The target is the CdiI immunity protein domain-containing protein from Methylosinus.

Target sequence: MNIPEAFSDLAEWFMFEVEEDIPEGQDYVAYAIGHLDESQKKGAERFIDGLLRQELSDRELIDIWFRAGARMGFAKDADYRVVLIEVLHRLRGD

Starting minibinder sequence: GLNPKPVKFEKLSKDKAIAIFAVLVKERDEYPSFYYSYPGFAGSAVKDDPEAQAKFDRIEADPDSVDVEDLFSPEEIEEIFEEEKERFERQFQ

All structures and binding effects here are computed predictions, and only experiments could confirm them.

## Step 1: position 39

Pro39, in the binder's second helix, just grazes target Arg71. Is p.Pro39Ser predicted to weaken or strengthen association with the target?

Strengthen it, so this variant replaces the starting design as the reference for later comparisons. Ser39 has no lasting target contact, while binder Lys11 gains a salt bridge to target Glu17. Removing a proline may ease strain in the helix, but the contacts offer no clear explanation.

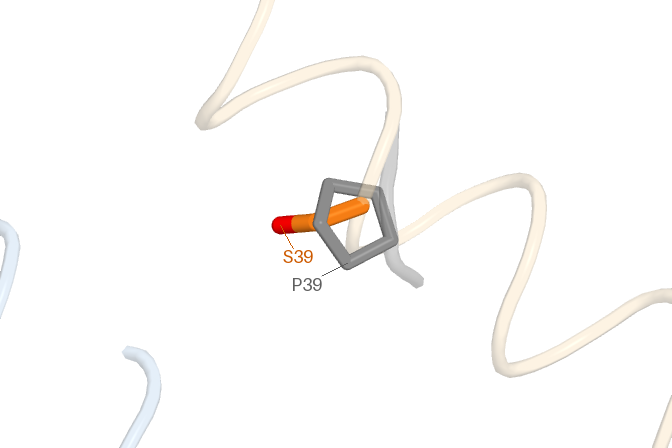
Close-up of p.Pro39Ser, with the old side chain gray and the new one orange; target residues, blue in these close-ups, are too distant to appear here. These views use one predicted model apiece and draw its polar contacts as dashes; the discussion ignores those that don't recur across predictions.

## Step 2: position 3

Asn3, in the binder's N-terminal loop, rests against target Tyr28. What would you expect p.Asn3Phe to do to binding strength, if anything?

Probably nothing, by the prediction, and the reference stays. Phe3 spreads over target Asp27, Tyr28 and Val29, but extra contact so near the end of the chain seems to be worth little.

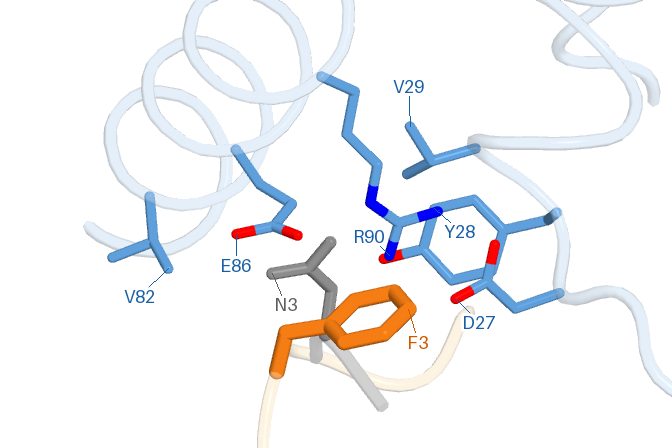
The p.Asn3Phe change near target Asp27, Tyr28 and Val29.

## Step 3: position 41

Phe41, in the binder's second helix, lies against target Phe16. If we introduce p.Phe41Asp, should we expect the binder to improve?

No, expect a decline. Asp41 still meets Phe16, and binder Ser33 gains a hydrogen bond to the backbone of target Asp77. However, a small, charged side chain is probably a poor substitute for a ring beside an aromatic partner. The reference keeps Phe41.

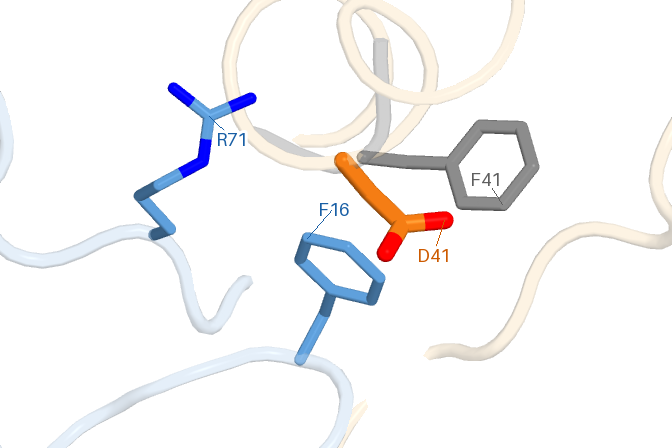
The p.Phe41Asp change with target Phe16 and Arg71.

## Step 4: position 6

Pro6, in the binder's N-terminal loop, nestles among target Tyr28, Met72 and Phe74. Which better describes the p.Pro6His variant: a stronger predicted binder than the reference, or a weaker one?

A much weaker one, and it is dropped. The variant cannot be placed reliably on the target, so its contacts are unknown. Proline likely both fits this hydrophobic patch and stiffens the loop, which the larger, more polar histidine would struggle to match.

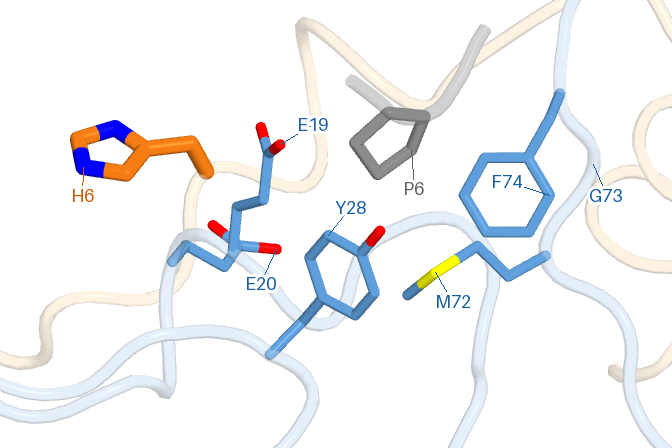
The p.Pro6His variant laid onto the earlier design's pose, near target Tyr28, Met72 and Phe74.

## Step 5: position 36

Tyr36, in the binder's second helix, leans on target Ile62 and Phe66. Does p.Tyr36Glu weaken or strengthen the modelled association?

It weakens it, so Tyr36 stays. The variant's position on the target is uncertain. Glutamate presumably brings an unwelcome charge to hydrophobic side chains that the tyrosine ring covers well.

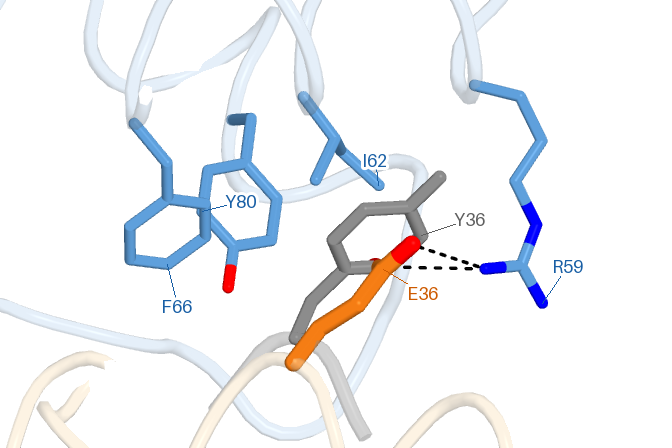
The p.Tyr36Glu change with target Arg59, Ile62, Phe66 and Tyr80.

## Step 6: position 37

Ser37, in the binder's second helix, forms a hydrogen bond to the backbone of target Phe74. What effect on binding, if any, would you expect from p.Ser37Tyr?

Probably a large weakening, according to the prediction, and the change is discarded. No dependable bound arrangement emerges. A serine that reaches the target's backbone sits very close to it, so there is likely no room for a tyrosine ring.

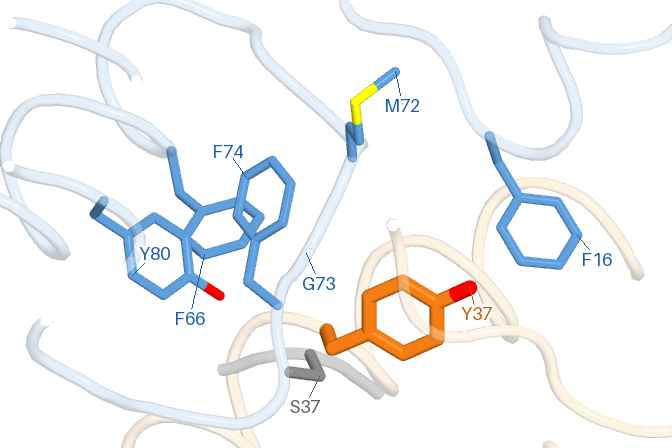
The p.Ser37Tyr change among target Phe16, Phe66, Phe74 and Tyr80.

## Step 7: position 33

Ser33, also in the binder's second helix, is hydrogen-bonded to target Asp77. Should we expect p.Ser33Asp to improve the binder?

No, a decline is predicted, and the reference is unchanged. Asp33 only brushes target Ala75, and binder Tyr36 loses contact with target Phe66. Unlike serine's hydroxyl, a carboxylate normally cannot donate a hydrogen bond, and it may be repelled by Asp77.

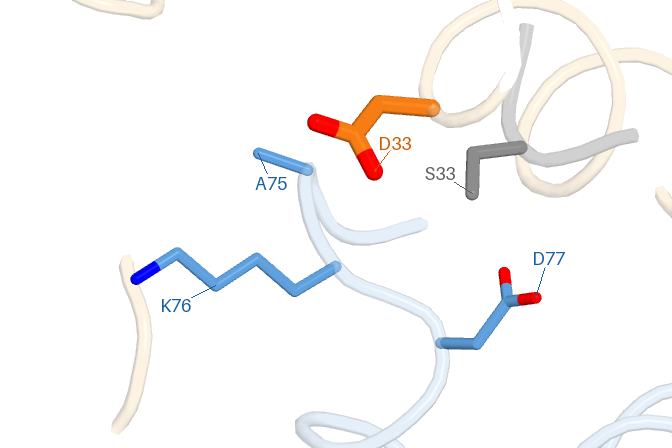
The p.Ser33Asp change beside target Ala75, Lys76 and Asp77.

## Step 8: position 44

Ser44, further along the binder's second helix, makes slight contact with target Phe16 and Arg71. Is the p.Ser44Phe variant expected to bind more strongly than the reference, or more weakly?

Neither; its predicted binding is about equivalent, and Ser44 stays. Phe44 merely skims Phe16. This position seems to lie at the rim of the interface, where a large ring finds little to cover.

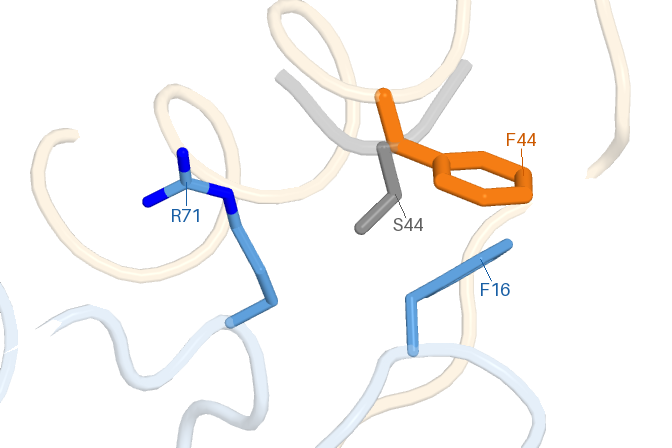
The p.Ser44Phe change with target Phe16 and Arg71.

## Step 9: position 6

In the reference, loop residue Pro6 still sits against target Tyr28, Met72 and Phe74. Is p.Pro6Asp predicted to weaken or strengthen the association?

Weaken it greatly, so it is not kept. As with histidine, the prediction settles on no trustworthy complex. Aspartate is fairly small, so bulk alone is an unlikely explanation for both results. The site seems to favor proline's rigid, nonpolar ring.

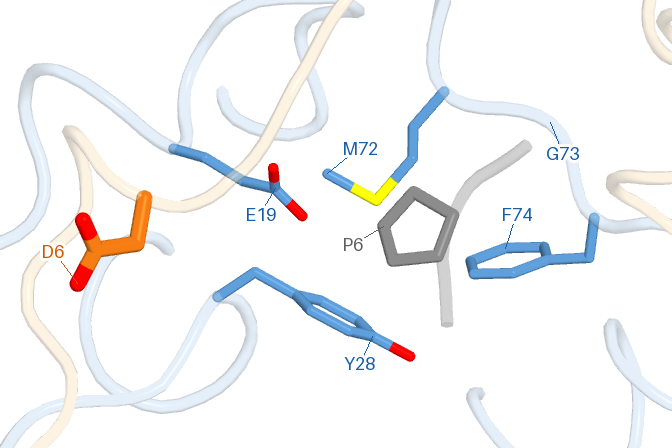
The p.Pro6Asp variant laid onto the earlier design's pose, near target Glu19, Tyr28, Met72 and Phe74.

## Step 10: position 46

Val46, in the binder's second helix, has no consistent contact with the target. What would you expect p.Val46Ala to do to binding strength, if anything?

Probably nothing: the computed binding is much the same, and the reference stands. Ala46 is likewise clear of the target, which likely explains the tolerance. Elsewhere, binder Pro6 gains contact with target Glu19, and binder Lys11 loses its salt bridge to target Glu17.

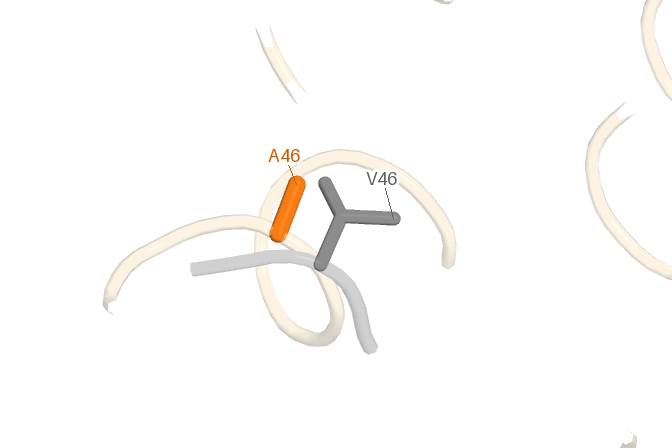
The p.Val46Ala change, with no target residue near enough to be drawn.

## Step 11: position 11

Lys11, in a binder loop, forms a salt bridge with target Glu17. If we introduce p.Lys11Arg, should we expect an improvement?

No, expect no meaningful change, and Lys11 is retained. Arg11 makes the same salt bridge, so the two positively charged side chains appear interchangeable here.

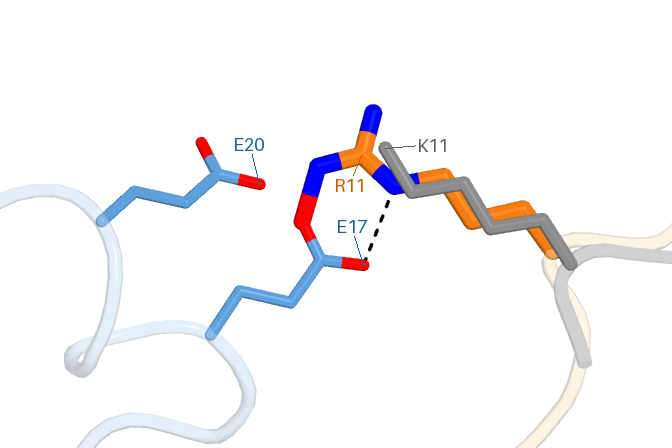
The p.Lys11Arg change with target Glu17 and Glu20.

## Step 12: position 40

Gly40, in the binder's second helix, comes only just within reach of target Arg71. Which better describes the p.Gly40Ile variant: a stronger predicted binder than the reference, or a weaker one?

A much stronger one, and it becomes the reference. Ile40 fits against target Phe16, Phe66 and Arg71. Binder Pro32 gains contact with target Ile62 and Asp77, and binder Ser33 with target Tyr80, although binder Lys11 loses its salt bridge.

Isoleucine probably fills a hydrophobic space that glycine leaves empty, and it may also steady the helix.

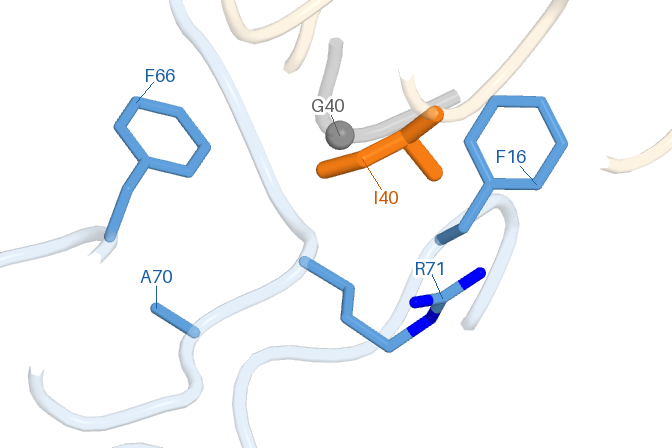
The p.Gly40Ile change among target Phe16, Phe66, Ala70 and Arg71.

## Step 13: position 33

In the new reference, binder Ser33 lies against target Tyr80 and forms hydrogen bonds to it and to the backbone of target Phe74. Does p.Ser33Val weaken or strengthen the computed association?

It weakens it sharply, and Ser33 stays. Val33 rests against target Asp77 instead. Binder Asp29 loses its salt bridge to target Arg59, and binder Pro32 parts from target Ile62 and Asp77. Valine and aspartate both lack serine's small hydroxyl group, which is probably what this site needs.

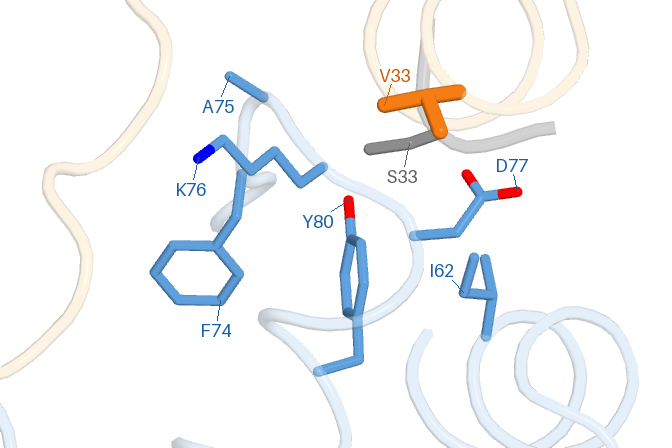
The p.Ser33Val change with target Phe74, Asp77 and Tyr80.

## Step 14: position 32

Pro32, early in the binder's second helix, is tucked against target Arg59, Ile62 and Asp77. What would you expect p.Pro32Ala to do to binding, if anything?

Probably weaken it, the prediction says, so it is set aside. Ala32 makes only faint contact with the same residues. A methyl group likely fills this space less well than the proline ring, which also suits the first turn of a helix.

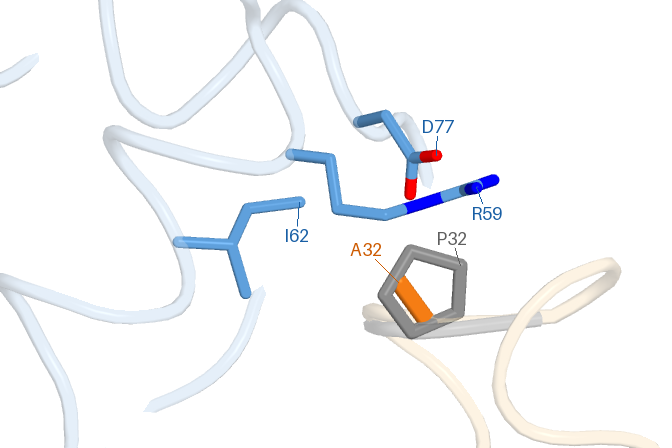
The p.Pro32Ala change with target Arg59, Ile62 and Asp77.

## Step 15: position 40

Binder Ile40 sits against target Phe16, Phe66 and Arg71. Should we expect p.Ile40Leu to make a better binder?

No, no meaningful change is predicted, and Ile40 remains. Leu40 keeps Phe66 and Arg71, though both it and binder Phe41 are out of contact with Phe16. Hydrophobic bulk seems to matter more here than the exact branching of the side chain.

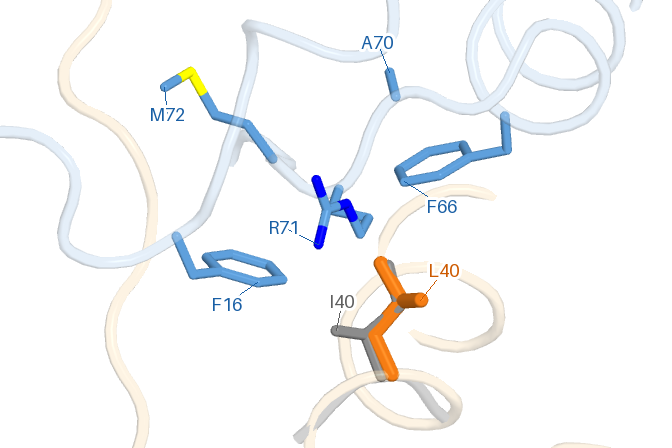
The p.Ile40Leu change among target Phe16, Phe66 and Arg71.

## Step 16: position 3

Binder loop residue Asn3 now forms a hydrogen bond to target Asp27 as well as touching target Tyr28. Is the p.Asn3His variant a stronger or a weaker predicted binder than the reference?

Neither; it is expected to bind about equally, so Asn3 stays. His3 keeps the hydrogen bond and lies along target Asp27, Tyr28 and Val29. As with phenylalanine, broader contact brings no clear benefit, suggesting a permissive position.

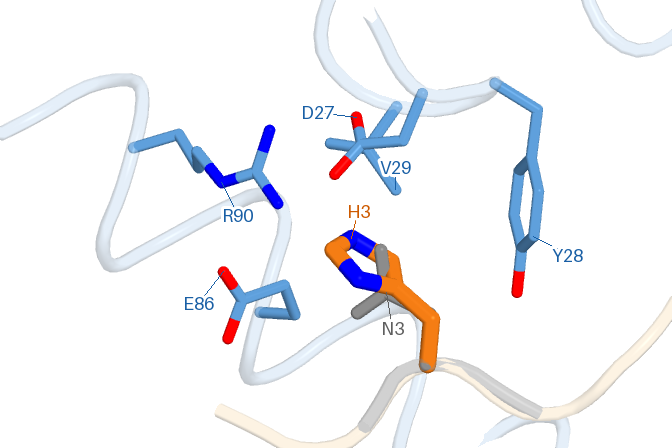
The p.Asn3His change near target Asp27, Tyr28 and Val29.

## Step 17: position 7

Val7, in the binder's N-terminal loop, shares a backbone-to-backbone hydrogen bond with target Gly73 and runs alongside target Gly73, Phe74 and Ala75. Is p.Val7Phe predicted to weaken or strengthen the association?

Weaken it, and the reference holds. Phe7 keeps the hydrogen bond but otherwise rests only on Phe74. Binder Phe92 loses target Ala75 and Lys76, while binder Ser33 gains contact with target Asp77. The ring may be too large to lie as snugly as valine, and it may crowd out Phe92.

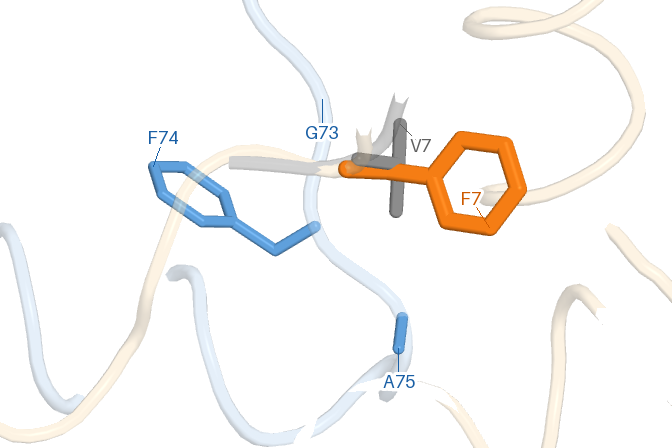
The p.Val7Phe change beside target Gly73, Phe74 and Ala75.

## Step 18: position 32

Binder Pro32 is in contact with target Arg59, Ile62 and Asp77. What would you expect p.Pro32Asp to do to binding strength, if anything?

Probably weaken it greatly, by the prediction, so Pro32 stays. Asp32 forms a salt bridge with Arg59 but lies near the similarly charged Asp77. Binder Ser33 loses its hydrogen bonds and its contact with target Tyr80, and binder Lys47 approaches the positive charge of target Arg71.

Like alanine, aspartate gives up the proline ring, and the added repulsion likely outweighs the salt bridge.

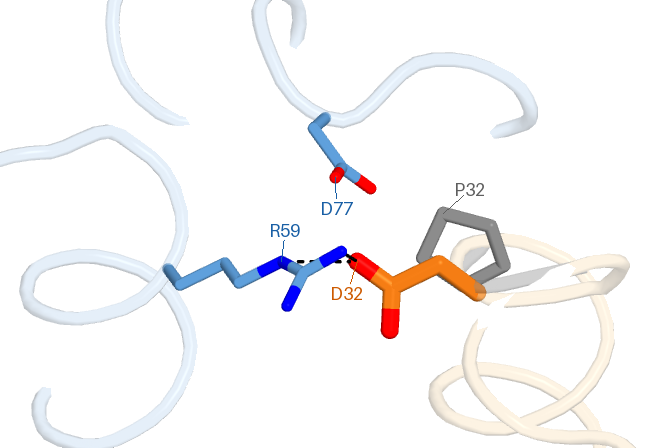
The p.Pro32Asp change with target Arg59 and Asp77, the old binder laid onto the new pose.

## Step 19: position 7

Binder Val7 lies along target Gly73, Phe74 and Ala75, its backbone hydrogen-bonded to that of Gly73. If we introduce p.Val7Pro, should we expect the binder to improve?

No, expect a steep decline, and Val7 is kept. The variant has no well-defined placement on the target. Proline lacks a backbone NH and restricts the chain's shape, so it probably disrupts the pairing with Gly73 that valine and phenylalanine both preserve.

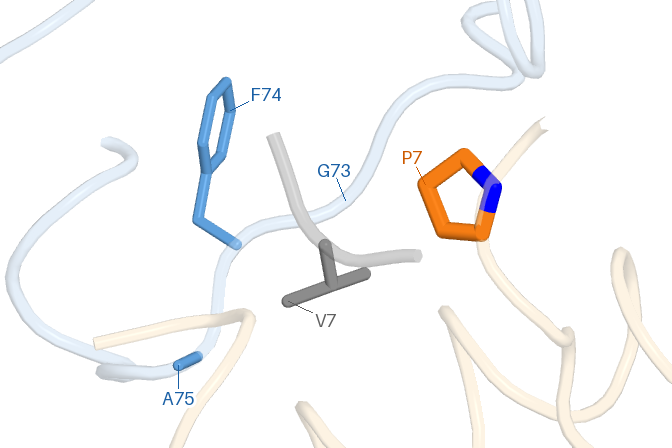
The p.Val7Pro variant laid onto the earlier design's pose, beside target Gly73, Phe74 and Ala75.

## What the target wants

The best design is the reference from step 12, carrying p.Pro39Ser and p.Gly40Ile. It is predicted to bind far better than the starting design, with a confidently modelled interface.

Final sequence: GLNPKPVKFEKLSKDKAIAIFAVLVKERDEYPSFYYSYSIFAGSAVKDDPEAQAKFDRIEADPDSVDVEDLFSPEEIEEIFEEEKERFERQFQ

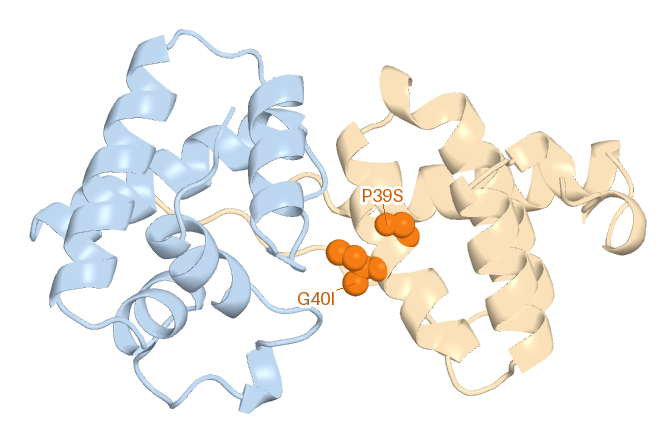
The whole final complex, with the target pale blue, the binder pale orange and the side chains that differ from the start as orange spheres.

The predictions favor a binder that grips the target with its second helix and its N-terminal loop. On the helix, they favor isoleucine or leucine at 40, facing target Phe66 and Arg71, flanked by aromatic Tyr36 on target Ile62 and Phe66 and Phe41 on target Phe16. The tighter spots suit binder Pro32 and the small serines at 33 and 37, with Ser33 bonding to target Phe74 and Tyr80. Serine is preferred to proline at 39, for unclear reasons.

In the loop, they favor Pro6 against target Tyr28, Met72 and Phe74, and a compact valine at 7 whose backbone can pair with target Gly73. Binder Pro4, Lys8, Asp29, Phe88 and Phe92 also contact the target but are untested, while positions 3, 11, 44 and 46 tolerate the changes tried.

The predictions argue against acidic side chains on the hydrophobic patches or near target Asp77, against bulky rings at binder positions 7 and 37, and against proline at 7. They also discourage giving up Pro6, Pro32 or the hydroxyl of Ser33.